Substitutions in a minibinder against a Bacteroidia ribonuclease P protein

The target is the protein component of Bacteroidia ribonuclease P, the enzyme that trims the 5′ leader from precursor tRNA. The site considered here spans helices, strands and loops, and mixes hydrophobic side chains with basic ones.

Target sequence: MIQIRHTFPPEERLKGVREISGLFTAGQSFLVYPVKVVWMLTDSHQTVPVRAAFSVSKKNFKKAVHRNLLKRRMKEAYRLQKHQLVMAAGEKKMICMFVYIAKEELPYPVIEKSLITATSRLGRNLKQATLK

Starting binder, 73 residues: GEEERERILLRQGETFVKNLSEIKDFFDPESYKKFDALVEDFKKNGKKDPKKYLKLLKKLMLYIFRAIFLDDQ

Modelled complex:
Amino acid sequence: MIQIRHTFPPEERLKGVREISGLFTAGQSFLVYPVKVVWMLTDSHQTVPVRAAFSVSKKNFKKAVHRNLLKRRMKEAYRLQKHQLVMAAGEKKMICMFVYIAKEELPYPVIEKSLITATSRLGRNLKQATLK
Amino acid sequence: GEEERERILLRQGETFVKNLSEIKDFFDPESYKKFDALVEDFKKNGKKDPKKYLKLLKKLMLYIFRAIFLDDQ
Repeated sequence: MIQIRHTFPPEERLKGVREISGLFTAGQSFLVYPVKVVWMLTDSHQTVPVRAAFSVSKKNFKKAVHRNLLKRRMKEAYRLQKHQLVMAAGEKKMICMFVYIAKEELPYPVIEKSLITATSRLGRNLKQATLK
Repeated sequence: GEEERERILLRQGETFVKNLSEIKDFFDPESYKKFDALVEDFKKNGKKDPKKYLKLLKKLMLYIFRAIFLDDQ
């Protein structure tokens, strides 16, 4: 029996301008309002199947506390759903970025529903994807 | 060869434009203006010099990423 952790440790975090640039150069995207997802397979030496980043626009939310709240909501929902991606990965590795695109602060249940759908869709994409 | 590399670079530039356009609403006003101008120039001249335009797009993206990601610190 595989036990899936509900944490979001540093090794699962997508950092680094070069990798995020690569994501936008070659990645695919889809929208599950209020969240836009950009993703790609990677041949990185990451020890985990998926690394993720979360972003909220300074243009839409001027105060940092508001942006951090929205990021925390997305991260919380992701932590609870990421097991779908771990199960789907097999030997594959993915990087992805979740971007909050709504212009208002939406409640956690709405964000959670979006993340549930987005991670399910990422899992299907991960199963079907081949590294270029 | 060289012709194939230029085609690859052109495709990368096109993918960059698509992906950045999808998050354009996050750009500050100056970045929005610079991105629009660069995209128009790329549409006209990108085939002639895809390496130049990919470099310019990457530089603009790095600037925009600092605006998007600085609050994650």

All structures and outcomes here are computed predictions, untested by experiment. Each mutant is made from the working design, the best binder so far, and compared with it. Substitutions always refer to the binder.

Mutant 1. I8E+T15N alters the first helix of the starting binder, which has no reliable pose and hence no assignable contacts. Predicted binding holds about steady. These more polar side chains leave the pose unresolved, and the starting binder remains the working design.

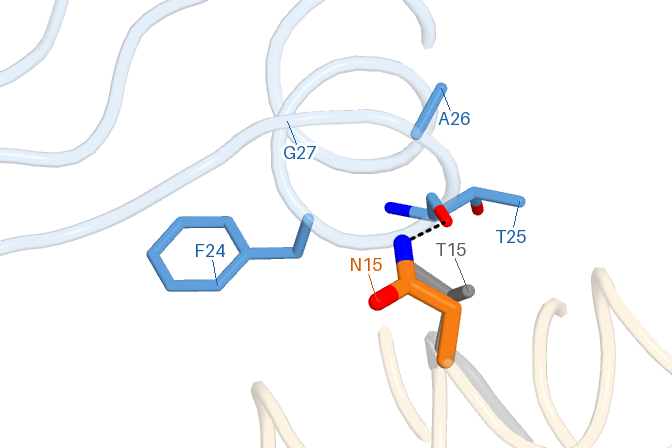
T15N near target F24, T25 and A26, with the old side chain gray, the new one orange and target residues blue, as in all close-ups. In every panel, a dashed line is a polar contact in that particular model; the text counts only contacts that most of the models share.

Mutant 2. F16N+M61S+F69W replaces three hydrophobic residues, again without known contacts. Modelling suggests poorer binding to the target. No pose emerges to explain the decline, and the mutant is dropped.

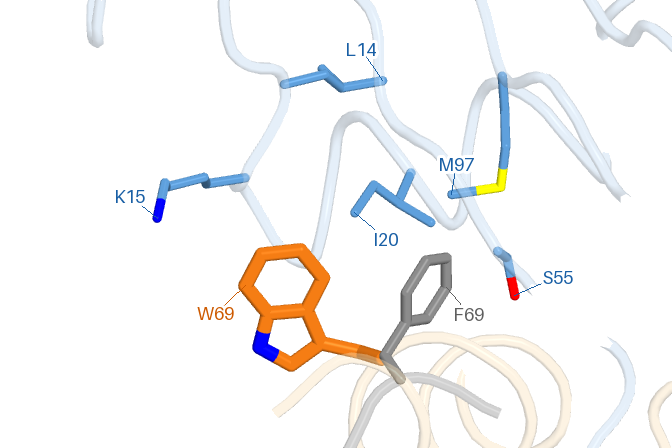
F69W near target L14, K15, I20 and M97.

Mutant 3. E22F+F26L changes two first-helix residues of the still unplaced binder. The predicted verdict is a gain, and this becomes the working design. A credible pose appears: F22 rests against target S29, F30, L31 and K36, with a backbone hydrogen bond to K36, while L26 meets target S57 and I101. The pair probably supplies a hydrophobic anchor, though neither substitution is isolated.

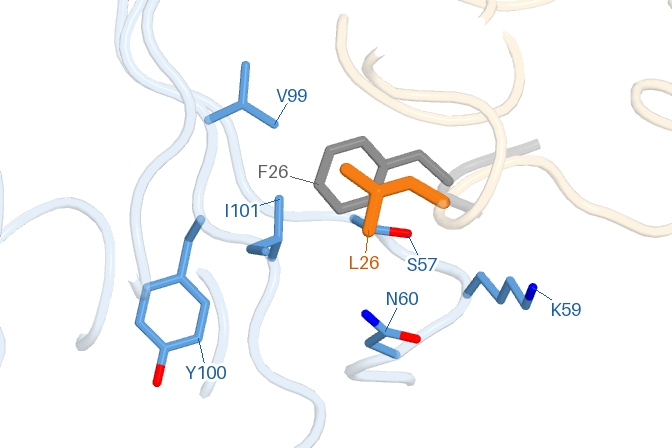
F26L near target S57, V99 and I101.

Mutant 4. L20M+F65S+I68T alters residues that contact target F24 (L20), target I20, F24 and M97 (F65), and target S57 (I68). For binding, the combination is predicted to be detrimental and is discarded. M20 finds no stable partner, S65 lies against target V17 and I20, and T68 only grazes target S55 and K71. Smaller, polar side chains on the third helix probably cover the hydrophobic patch less well.

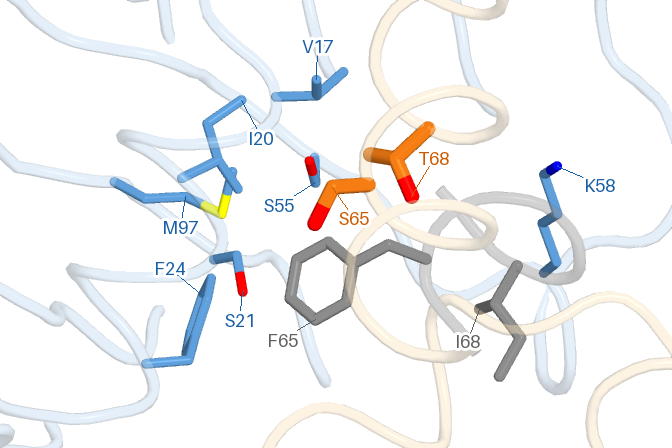
F65S+I68T near target V17, I20, F24 and M97.

Mutant 5. In N19V+L20I+D71W, the original N19 hydrogen-bonds to the backbone of target F24 and G27, N19 and L20 both touch target F24, and D71 meets target K58. Predicted binding deteriorates sharply, and the mutant is dropped. The pose becomes unreliable. Valine cannot make asparagine's side-chain hydrogen bonds, which is one possible cause among three changes.

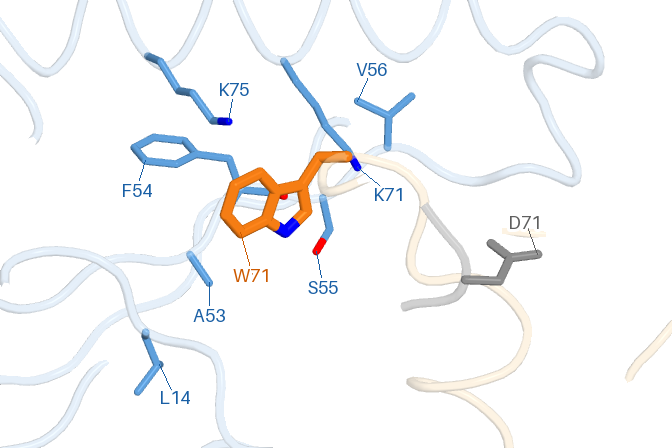
D71W near target A53, S55 and K71, with the designs superposed.

Mutant 6. F65V+F69M+Q73E replaces F65 on the hydrophobic patch, F69 against target S55, V56, S57 and V99, and Q73, which has no lasting contact. The calculation suggests poorer binding, so the working design stands. The binder shifts, placing V65 against target V17, I20 and S21 and M69 against target K15 and V17; E73 stays free. Removing both rings may weaken packing toward the target's strands.

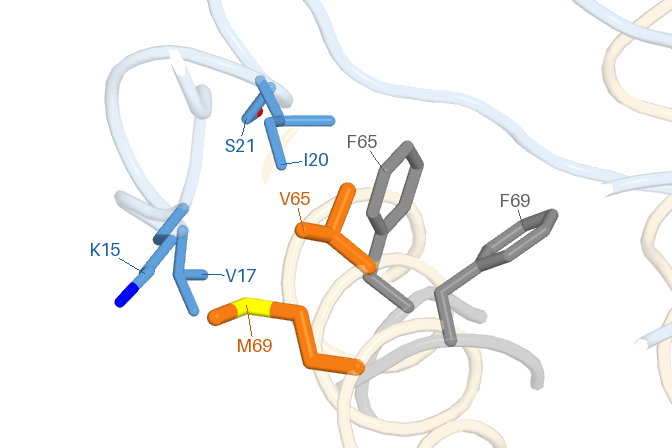
F65V+F69M near target K15, V17, I20 and S21, with the designs superposed.

Mutant 7. F22V+L26F changes the residues lying against target S29 to L31 and K36 (F22) and target S57 and I101 (L26). The predicted verdict is a large loss, and the mutant is set aside. No dependable pose remains. Valine may be too short at 22, phenylalanine too bulky at 26, or both.

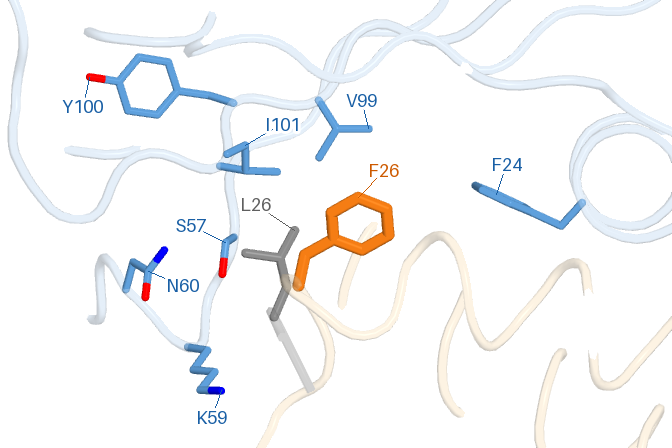
L26F near target F24, S57, V99 and I101.

Mutant 8. N19F alone replaces the amide that hydrogen-bonds to the backbone of target F24 and G27. For binding, it is predicted to be strongly detrimental, and N19 stays. The pose is lost, as in the mutant containing N19V. This position probably needs a compact side chain that can satisfy the target's backbone.

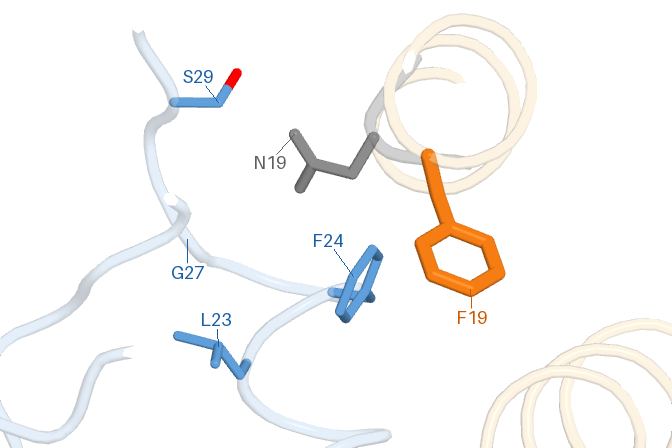
N19F near target L23, F24 and G27, with the designs superposed.

Mutant 9. F16M replaces a ring resting on target F24 and T25. Predicted binding improves, and the mutant becomes the working design. M16 touches the same two residues, so the contacts do not explain the gain; a flexible side chain may simply fit more easily.

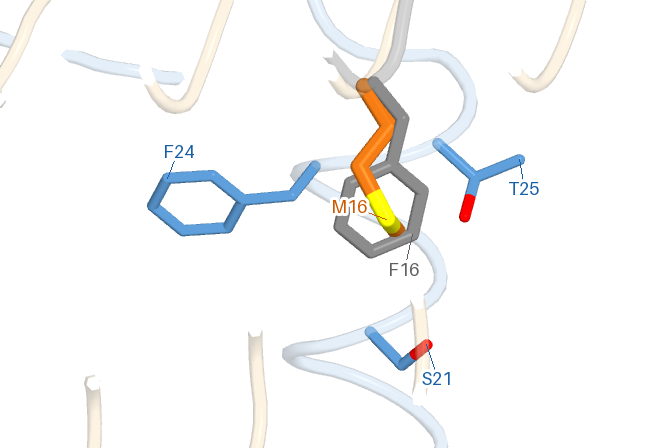
F16M near target S21, F24 and T25.

Mutant 10. In D25L+F65H+L70E, the original D25 forms a salt bridge with target K36 and a backbone hydrogen bond with target K59. F65 contacts target I20 and M97, and L70 has a backbone hydrogen bond with target K58. Modelling suggests much better binding, and all three substitutions are carried forward. In a shifted pose, L25 touches target I101 and makes backbone hydrogen bonds with target S57, K58 and K59. H65 lies against target V17 and I20 while hydrogen-bonding to the backbone of target K15, and E70 forms a salt bridge with target K58. F22 gains target F24, V38 and V99, while M16 loses its contacts. Better matching of polar and nonpolar surfaces is a plausible reason, but no single substitution can be credited.

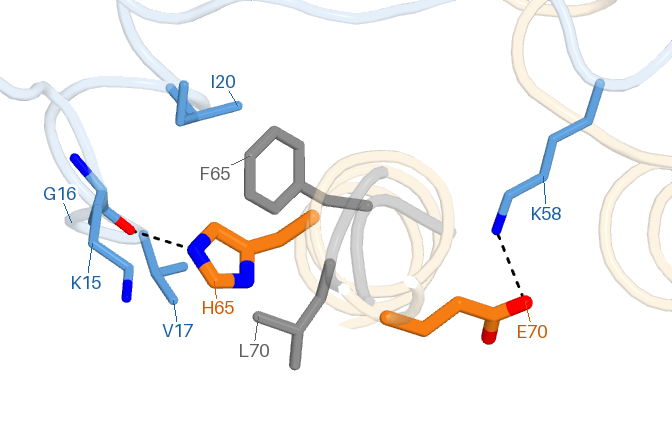
F65H+L70E near target K15, V17, I20 and K58, with the designs superposed.

Mutant 11. F22L+L26G+E70W alters F22 (against target F24, K36, V38 and V99), L26 (against target F24 and V99) and E70 (paired with target K58). The predicted verdict is a large loss, and the mutant is discarded. The binder can no longer be placed reliably. Reduced hydrophobic bulk, a helix-weakening glycine and the missing salt bridge could each contribute.

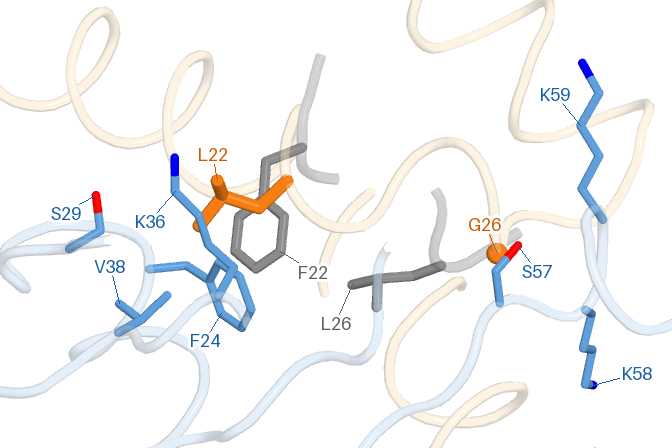
F22L+L26G near target F24, K36 and V38.

Mutant 12. T15N+M61E changes two residues touching target T25, with M61 also meeting target S21. For binding, the pair is predicted to be detrimental and is not kept. N15 hydrogen-bonds to the backbone of target T25, and E61 gains a salt bridge with target R18 and a hydrogen bond to target S21. However, position 61 loses target T25 and H65 loses target I20, which may outweigh the new bonds.

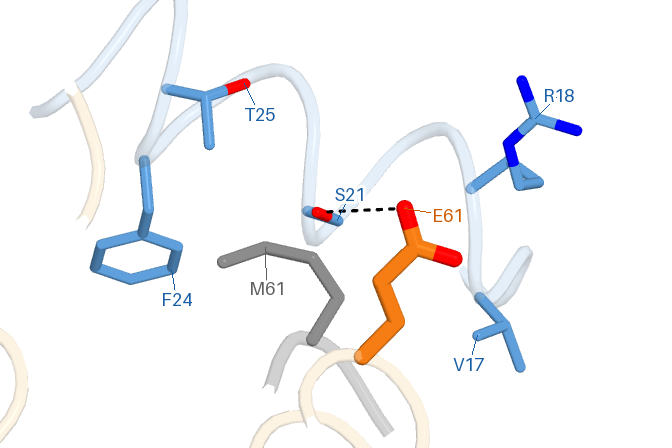
M61E near target R18, S21 and T25.

Mutant 13. K24E+K58R replaces binder K24, which sits near the like-charged target K59, and binder K58, which has no stable contact. Predicted binding deteriorates greatly, so both lysines stay. E24 forms a salt bridge with target K59, R58 remains unengaged, and M61 loses target T25. These changes do not readily explain so large a decline.

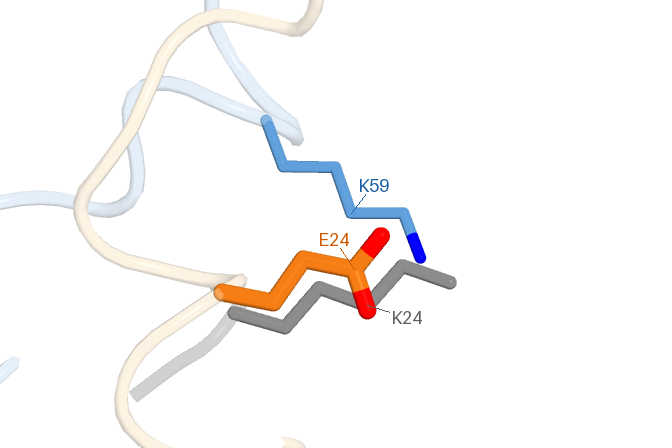
K24E beside target K59.

Mutant 14. M61E alone replaces the methionine against target S21 and T25. The calculation suggests much poorer binding, and M61 is retained. E61 again bonds to target R18 and S21, while H65 loses target I20 and I68 loses target F24. The charged side chain probably disturbs the third helix's packing. Comparison with mutant 12 suggests that T15N softens the damage.

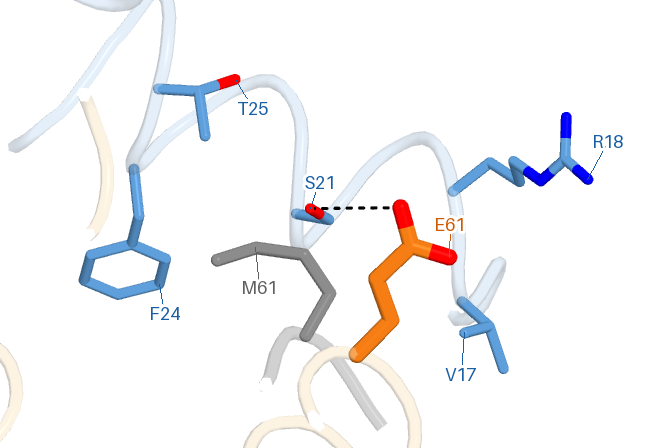
M61E near target V17, R18, S21 and F24.

Mutant 15. F69I+E70V replaces the ring against target K15 and I20 and the acid paired with target K58. The predicted verdict is a large loss, and the mutant is dropped. I69 has no lasting contact, and V70 merely brushes target K58. These β-branched residues apparently lack the reach and, at 70, the charge to engage the same partners.

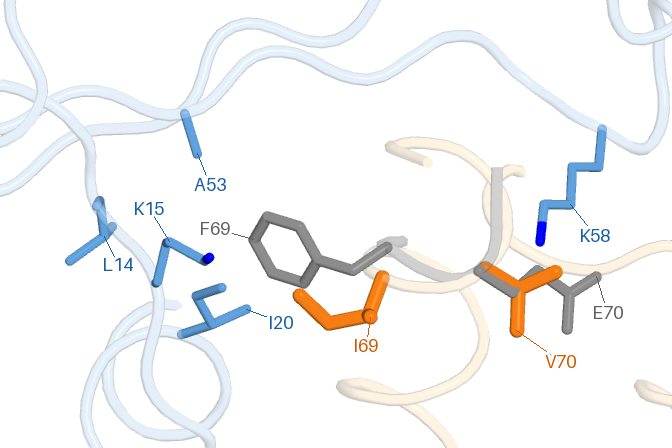
F69I+E70V near target K15, I20 and K58.

Mutant 16. D28Y+F69S+D72E alters D28, which grazes target K58 and K59, F69, against target K15 and I20, and D72, salt-bridged to target K71. For binding, the set is predicted to be strongly detrimental and is discarded. Y28 contacts target K58, K62 and R67, hydrogen-bonding to the last, but S69 loses contact and E72 only brushes target K71. The lost ring and salt bridge probably outweigh the tyrosine's additions.

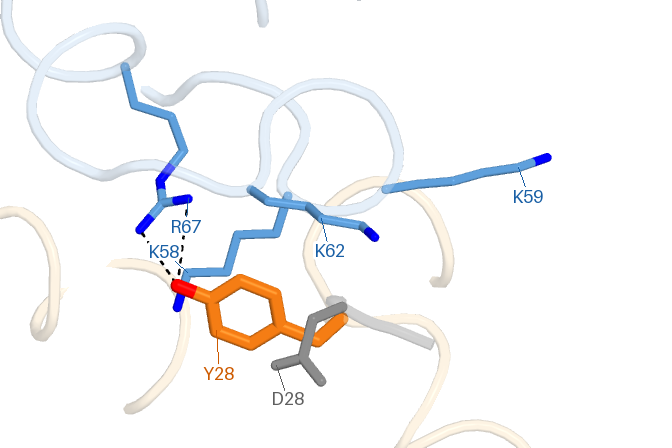
D28Y near target K58, K59, K62 and R67.

Mutant 17. K24E alone reverses the charge beside target K59. Predicted binding deteriorates sharply, and K24 stays. E24 lies against target K59 and forms a salt bridge with it, so the contacts offer no explanation. This substitution alone could account for the result of mutant 13.

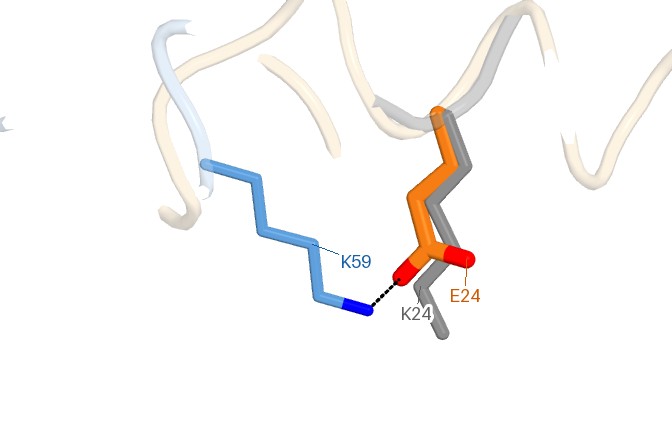
K24E beside target K59.

Mutant 18. L57D+A67L changes L57, which grazes target T25, and A67, which has a backbone hydrogen bond with target K58. Modelling suggests much poorer binding, and the mutant is set aside. D57 has no stable partner, L67 touches target K58 without the hydrogen bond, and L26 loses target F24 and V99. Added bulk at 67 or charge at 57 may disturb how the helices sit.

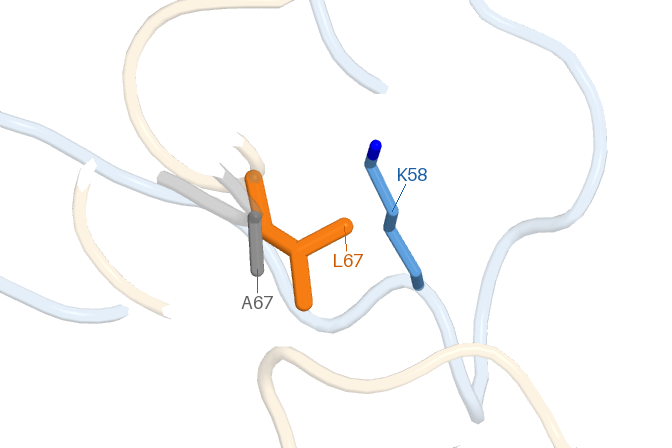
A67L beside target K58.

The best design overall is mutant 10, which carries F16M+E22F+D25L+F26L+F65H+L70E relative to the start. It has a confidently modelled interface and is predicted to bind far better than the starting binder.

Final sequence: GEEERERILLRQGETMVKNLSFIKLLFDPESYKKFDALVEDFKKNGKKDPKKYLKLLKKLMLYIHRAIFEDDQ

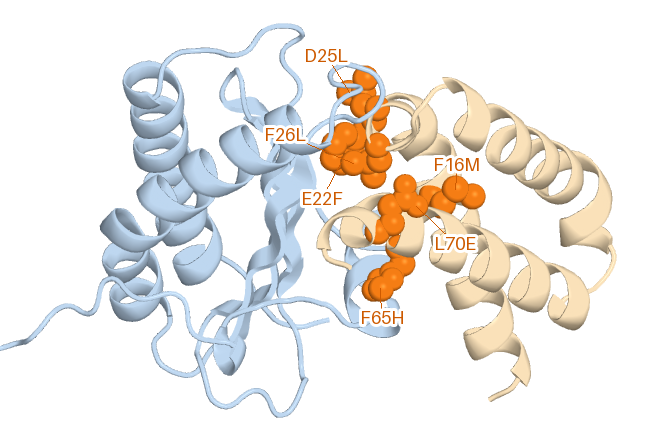
The final complex, with the target pale blue, the binder pale orange and side chains that differ from the start as orange spheres.

The predictions favor a binder that covers the hydrophobic surface around target F24, V38, M97 and V99, using an aromatic ring at binder position 22, leucine at 26 and isoleucine at 68. On the third helix, they favor methionine at 61 against target S21 and T25, with histidine at 65 and phenylalanine at 69 against the region from target K15 to I20. Binder N19 supplies a small amide for the backbone of target F24, and L25 runs alongside the loop from target S57 to K59. Acids at binder 70, 71 and 72 meet target K58, R67 and K71, respectively.

Single substitutions support N19, K24 and M61 most directly, along with methionine over phenylalanine at 16; the other preferences rest on combined changes or modelled contacts. The predictions disfavor hydrophobic replacements at 19, shrinking the main packing residues, and glutamate at 24 or 61, where a new salt bridge accompanies weaker computed binding.